A tyrosine ring set among lysines and arginines was the most distinctive feature of this site on the DUF3173 domain-containing protein from Flavobacteriales. It offered a flat aromatic face on a surface otherwise dominated by positive charge.

Target sequence: MKKTNTYEPIDREIVKQMSIDIQAYLVENNLERVKTKDLMPFLIEKGYFPHDRKKGYPLRQILNDLERSEELSLLPQASPEKLEVEREKDKSKKISTYWYFNPVK

The starting minibinder had 68 residues. Starting design: NLKEKIKKLIEQLEYFIDDFIDALLVLKQRGSKMSAKRRREIIEDIVDSYEVIVETANELIEAIKEAQ

Predicted structure:
Amino acid sequence: MKKTNTYEPIDREIVKQMSIDIQAYLVENNLERVKTKDLMPFLIEKGYFPHDRKKGYPLRQILNDLERSEELSLLPQASPEKLEVEREKDKSKKISTYWYFNPVK
Amino acid sequence: NLKEKIKKLIEQLEYFIDDFIDALLVLKQRGSKMSAKRRREIIEDIVDSYEVIVETANELIEAIKEAQ
Repeated sequence: MKKTNTYEPIDREIVKQMSIDIQAYLVENNLERVKTKDLMPFLIEKGYFPHDRKKGYPLRQILNDLERSEELSLLPQASPEKLEVEREKDKSKKISTYWYFNPVK
Repeated sequence: NLKEKIKKLIEQLEYFIDDFIDALLVLKQRGSKMSAKRRREIIEDIVDSYEVIVETANELIEAIKEAQ
């Protein structure tokens, strides 16, 4: 099965198949606003990841890579929610990204 | 190899600690303006981040022991 490292080219055909499988899973189970950690058991069963001990981090790495390459449309079920925070030590601003999955209509 | 594994685990641990701090700041700076449902989601993410830090730290310790 396939595993993606940070900063490597994404296999677009694998992501397209993942999107199809995720869509079917969400629709069949009437699910919305699903966190990456909660998709991982399904994705492991389908063979996209060997395991997850980091609460969906492997999927979040793919999502961050897709966003960086402007290819989020390959996985349209995923929506980023962005919240800005200010670090108190130096007043720098950071963006926290929270990923949620919804079926496409 | 173990040296590369240790390096990657240190990098992941730094990332997860930073993520945990950011999640705490989200709650501190924006929590009062969130719905109760949204606050619960953020709190769950904070707890998850802590657990990931612990898991990553445990993996790192085991790798260090194996490298001895």

The tyrosine was the target's Y57. The binder's first helix placed Y15 and F16 against it, then ran along the strands carrying L83 to K94, where D18 and D22 paired with R87 and K94. The second helix turned a row of acids, including E41, E44, D45, D48 and E51, towards the target's R33, K35, K37 and K55. Both the structures and the effects on binding described here were computed, not measured. Each round changed the working design, and its changes were kept only if the prediction improved.

## Round 1: Q29K and D48R

Together, Q29K on helix 1 and D48R on helix 2 made a far poorer predicted binder, so the working design stood. Q29 had hydrogen-bonded to the backbone of the target's E86, while D48 had formed salt bridges with K37 and K55. The variant gave no reliable docked structure, so its new contacts could not be read. Arginine at 48 probably met repulsion from those two lysines, though the changes were not separated.

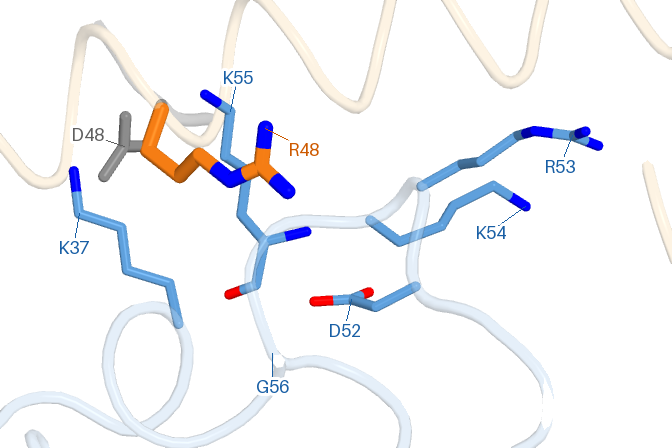
D48R, with the old side chain in gray, the new one in orange and target residues including K37, K54 and K55 in blue; the variant is laid onto the earlier design's pose. These views use one predicted model apiece and draw its polar contacts as dashes; the text counts only contacts that most of the models share.

## Round 2: D22E, E41K, E55L and E59I

This set was predicted to be strongly deleterious and was dropped. The binder settled in a different place: E22 moved from the target's R87 and K94 to the stretch around K55 and Y57, and L55 left R53 for V85, R87 and K94. E41 had paired with R33; K41 instead lay near another positive residue, R68. That reversal of charge may have helped to dislodge the binder, but the shares of the other changes are unknown.

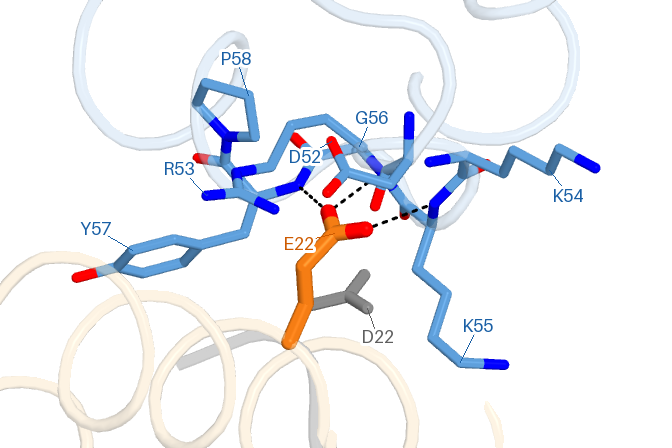
D22E near the target's R53, K54, K55 and Y57, with the old binder laid onto the new pose.

## Round 3: Q12Y, D18W, K37D and D48E

The four changes ranked far worse than the working design, which was retained. On helix 1, Y12 packed on the target's R53 and Y57 in place of a hydrogen bond to K54, and W18 kept contact with R87 but lost the salt bridges to R87 and K94. On helix 2, D37 touched nothing steadily, and E48 held its salt bridge to K37 but not the one to K55. The uncharged W18 could no longer answer two basic residues, a likely part of the loss.

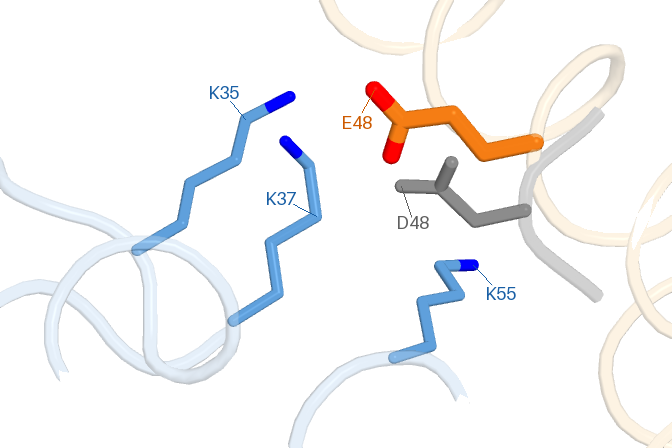
D48E beside the target's K35, K37 and K55.

## Round 4: F16N and E41Q

A large predicted loss followed from this pair, and neither change was carried forward. N16 still touched the target's Y57 but no longer K54. Q41 kept the hydrogen bond to Y100 yet gave up the salt bridge with R33 and the backbone hydrogen bond to K35. The binder also shifted, costing D48 its salt bridge with K55. A neutral glutamine cannot pair with R33 as glutamate did, which may explain part of the result.

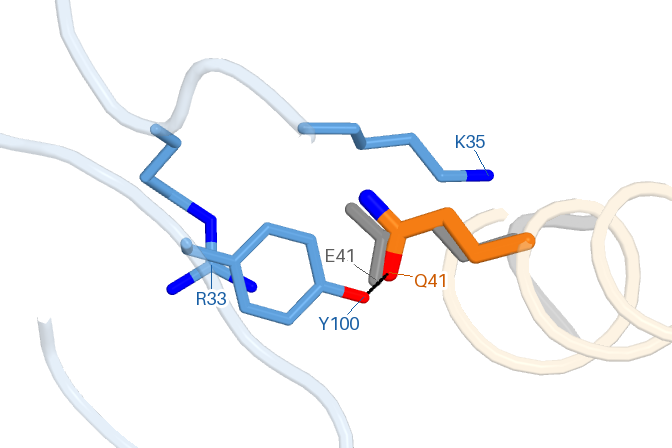
E41Q beside the target's R33, K35 and Y100.

## Round 5: F16M and L25R

Both changes lay on helix 1, and together they were predicted to be severely damaging; the working design was unchanged. M16 kept the target's Y57 but lost K54. R25 still packed on V85 and R87, now with its positive charge close to R87's. New hydrogen bonds from Y15 to N64 and from D19 to Y57 did not rescue the variant. Repulsion between R25 and R87 is a plausible contributor.

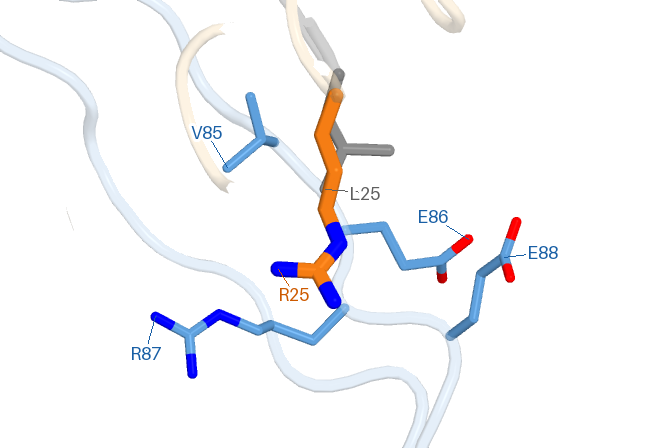
L25R near the target's V85, E86, R87 and E88.

## Round 6: V26N, M34L, R38D and D45W

The variant was a far poorer predicted binder and was set aside. N26 touched the same target residues as V26 had, L83 and V85, and residue 34, in the loop between the helices, mattered little by contact. W45 gained packing on L83 but lost the salt bridge to K35. D38 lost every steady contact, including R38's salt bridge with E81 and hydrogen bond to Y100. Losing the positive charge opposite E81 probably hurt.

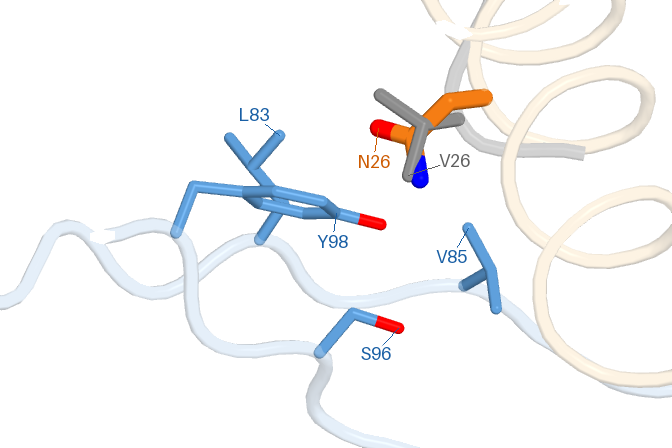
V26N near the target's L83, V85, S96 and Y98.

## Round 7: F16M, D18N, K28E and I42H

Predicted binding fell heavily with this set, and none of it was kept. M16 again touched the target's Y57 without K54, N18 barely reached R87, and H42 still packed on Y98. K28 had formed a salt bridge with E88 near the end of helix 1; E28 made no steady contact. An acid there could not replace lysine as a partner for E88, which may have contributed alongside the other changes.

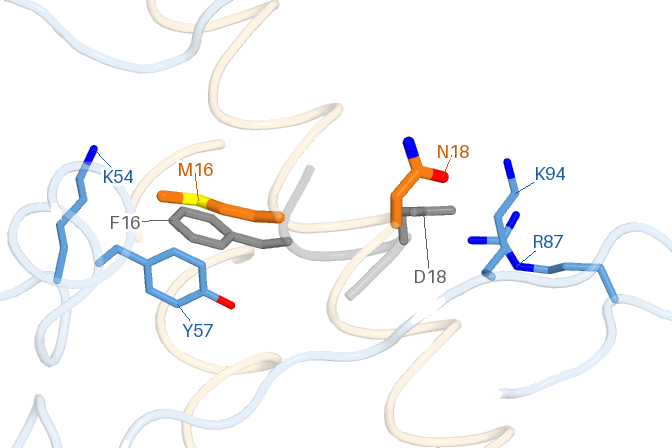
F16M and D18N near the target's K54, Y57, R87 and K94.

## Round 8: Y15H and K28L

These two helix 1 changes ranked far worse, leaving the working design as before. The binder took up another pose, in which H15 packed on the target's L83 and Y98 rather than on Y57. L28 made no steady contact, whereas K28 had paired with E88. Leucine has no charge to offer that glutamate, a possible reason for part of the loss, but the contacts do not show which change moved the binder.

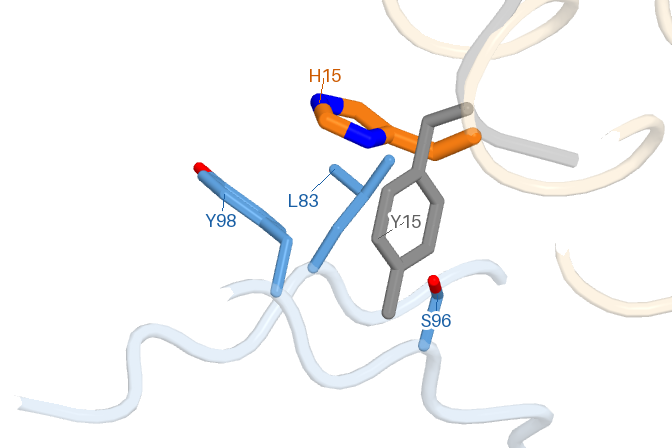
Y15H near the target's L83, S96 and Y98, with the old binder laid onto the new pose.

## Round 9: D22E, E41L, I42L and E59W

The combination was predicted to be strongly deleterious and was discarded. No dependable placement emerged, so only the old contacts could be discussed: D22 with the target's R87 and K94, E41 with R33, I42 with Y98 and E59 with K54. Replacing the acids at 41 and 59 with uncharged side chains removed two partners for basic residues, which may have weakened the docking. The separate effects of D22E and I42L remained unknown.

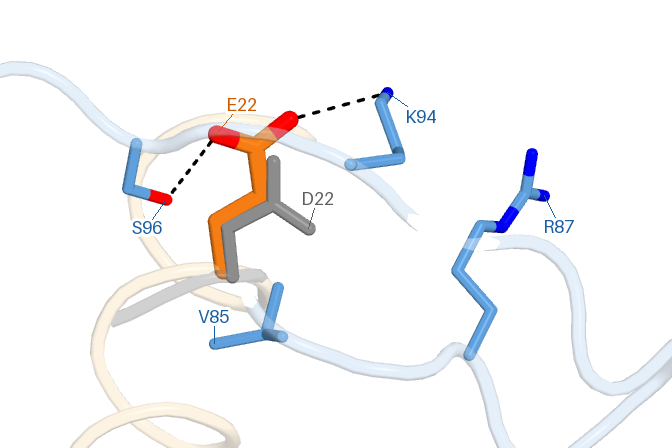
D22E near the target's V85, R87, K94 and S96.

## Round 10: D22G, I42L, E55L and E59D

This set ranked better, a plain predicted gain, and all four changes entered the working design. G22 gave up the salt bridges to the target's R87 and K94, keeping only slight contact with the strands. L42 still packed on Y98 and L55 on R53, while D59 paired with both R53 and K54. Q12 also gained packing on Y57. The extra charge pairing at D59 may have helped, but no single change can be credited.

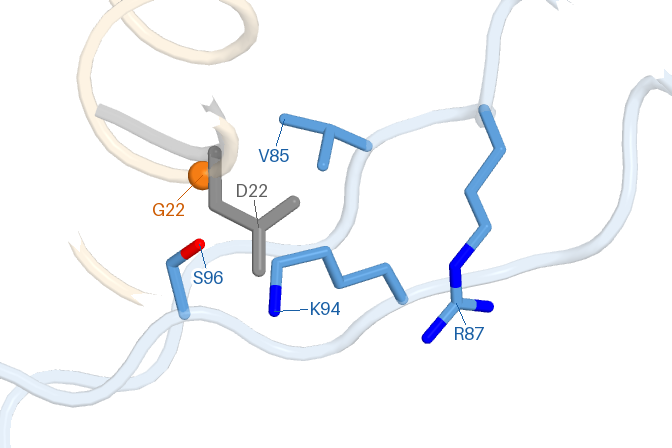
D22G near the target's V85, R87, K94 and S96.

## Round 11: E41K, L42V, E44L and D48N

Four changes on helix 2 made a far poorer predicted binder, and the round 10 design was kept. K41, V42 and L44 had no steady contacts, where E41 had paired with the target's R33, L42 had packed on Y98 and E44 had paired with K37. N48 still touched K55 but lost the salt bridges to K37 and K55. Three acids facing basic residues had gone at once, the likeliest source of the loss.

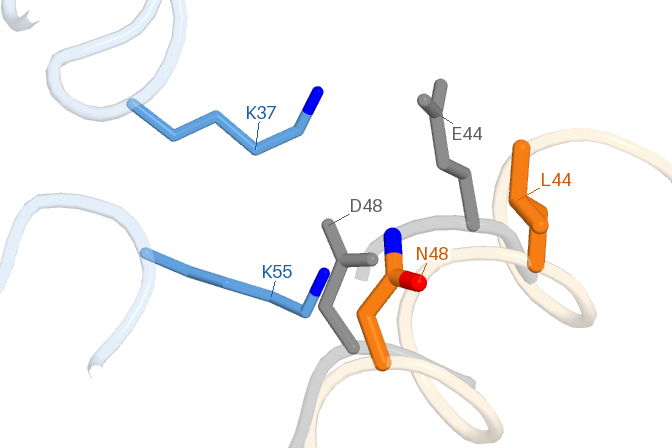
D48N and E44L beside the target's K37 and K55.

## Round 12: R30S, R38W, E41K and D45S

Predicted to be severely damaging, these changes were rejected. S30 lost both the packing on the target's L83 and the hydrogen bond to the backbone of E84. W38 and S45 made no steady contact, ending the salt bridges of R38 with E81 and D45 with K35. K41 barely met K35 and no longer paired with R33. The loss of several charge pairs together is a reasonable explanation, without singling out one position.

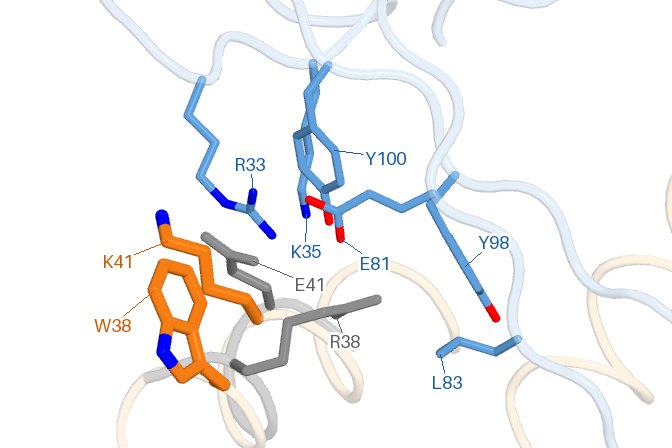
R38W and E41K near the target's R33, K35, E81 and Y100.

## Round 13: D19E and D59E

The pair was predicted to be beneficial, a plain improvement, and both changes joined the working design. E19, on helix 1, formed a salt bridge with the target's R60, which D19 had not touched. E59, restoring the starting residue, kept the pairing with K54 but gave up R53. Elsewhere, Y15 gained a hydrogen bond to N64 and the backbone of G22 one to S96. Glutamate's longer side chain may have let residue 19 reach R60.

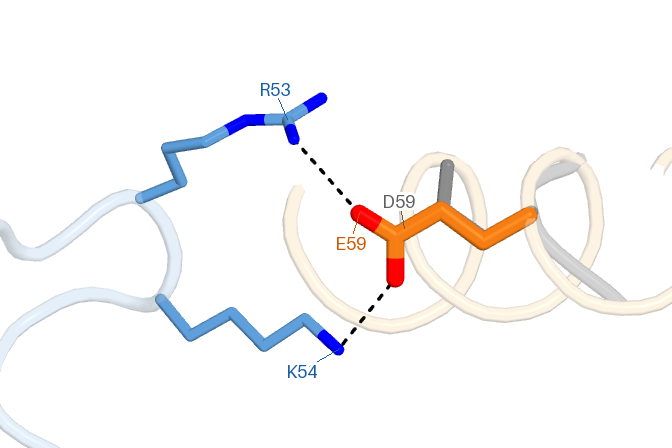
D59E beside the target's R53 and K54.

## Round 14: F16L, D18S, L25R and L55K

A large predicted loss met this group, so the round 13 design stood. The model gave no trustworthy pose. Before the changes, F16 had packed on the target's K54 and Y57, D18 had paired with K94, L25 had packed on V85 and E88, and L55 had rested on R53 and K54. A lysine at 55 would bring positive charge to two basic residues, a possible cause of trouble, though four changes were mixed.

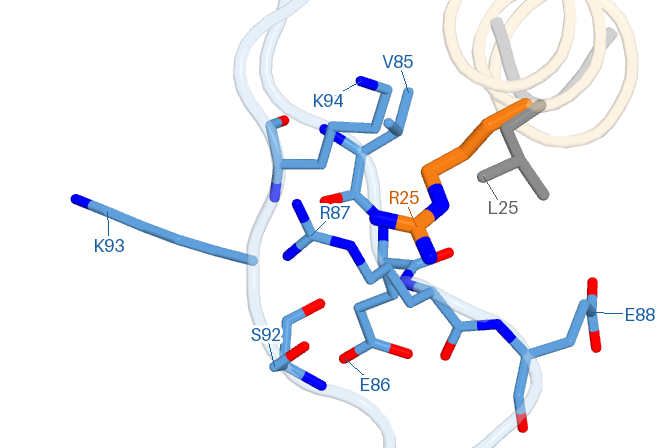
L25R near the target's V85, R87, E88 and K94, with the variant laid onto the earlier design's pose.

## Round 15: F16Y, G22Y, D48E and L55W

These changes ranked far worse and were not adopted. Again the docked arrangement was too uncertain to interpret. G22 had lain close enough to the target's strands for its backbone to hydrogen-bond to S96, while D48 had paired with K37 and K55. Tyrosine is much larger than glycine, or the original aspartate, and may not have fitted at 22. F16Y and L55W also enlarged side chains, so the cause was not isolated.

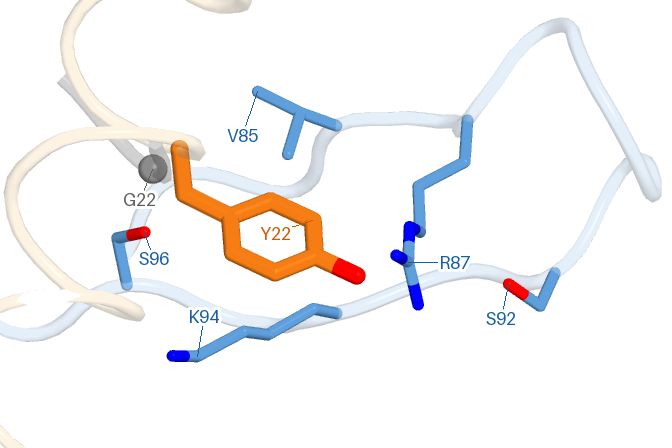
G22Y near the target's V85, R87, K94 and S96.

## Round 16: L9A, F16D, Q29I and D45R

The result was a far poorer predicted binder, and the working design did not change. The binder adopted a different pose. D16 met the target's Y98 instead of K54 and Y57, I29 packed on K54 rather than bonding to the backbone of E86, and R45 met Y57 and Q61. L9 had made only marginal contact. In the original pose R45 would have faced K35, so repulsion may have favored the move.

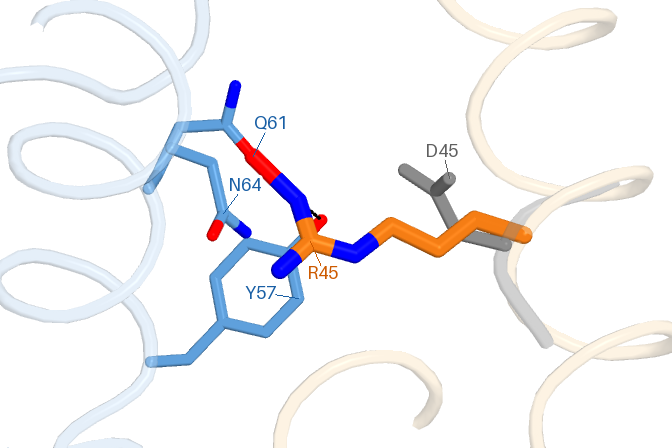
D45R near the target's Y57, Q61 and N64, with the old binder laid onto the new pose.

## Round 17: R30H and R38P

This pair was predicted to be deleterious, plainly though less drastically than many others, and was not kept. H30 retained the hydrogen bond to the backbone of the target's E84 but lost packing on L83. P38 made no steady contact, ending R38's salt bridge with E81 and hydrogen bond to Y100; E41 also lost its salt bridge with R33. Proline carries no charge to pair with E81, a likely part of the loss.

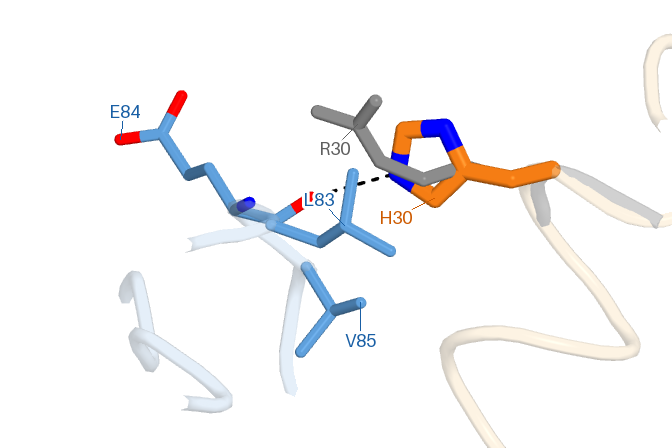
R30H near the target's L83, E84 and V85.

## The best design

The design from round 13 was the overall best, and a far better predicted binder than the start. It differed by D19E, D22G, I42L and E55L; residue 59 had returned to glutamate.

Final design: NLKEKIKKLIEQLEYFIDEFIGALLVLKQRGSKMSAKRRRELIEDIVDSYEVIVLTANELIEAIKEAQ

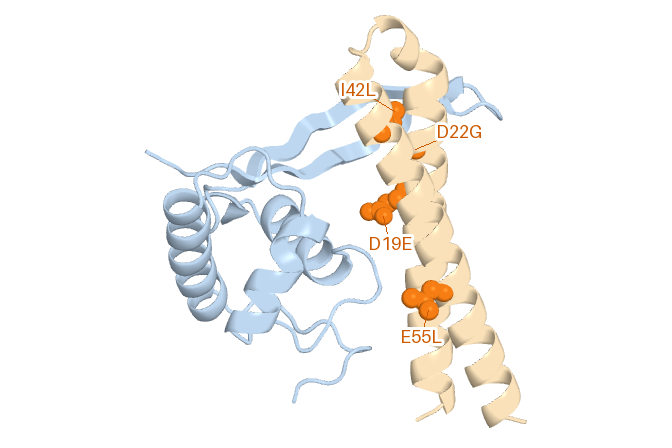
The whole final complex, with the target in pale blue, the binder in pale orange and the side chains that differ from the start as orange spheres.

## What this target wants from a binder

The predictions favored acids on helix 2 facing the target's basic patch: E41 for R33, D45 for K35, E44 and D48 for K37, and D48 and E51 for K55. Replacements at 41, 44, 45 and 48 appeared only in losing combinations, while E51 was never tested. Even D48E fared badly in company, so charge alone may not suffice there. At 59, either acid was compatible with improvement. On helix 1, D18 suited K94, and E19 offered a partner for R60.

Positive charge had narrower uses: K28 beside E88 and R38 beside E81, with R30 reaching the backbone of E84. Q29 likewise served the backbone of E86.

Between the charges, the site favored aromatic Y15 and F16 at Y57, and aliphatic L25 and V26 along V85, with V26 also meeting L83. Leucine at 42, against Y98, and at 55, near R53 and K54, belonged to the best design, but each also appeared in a losing set. Glycine at 22 was compatible with close approach to S96; glutamate and tyrosine there occurred only in losses.

The predictions therefore advise against adding positive charge opposite R33, K35, K37, K55 or R87, removing the acids that answer them, or placing bulk at 22. Because every round combined changes, these remain preferences to test singly, not proven rules.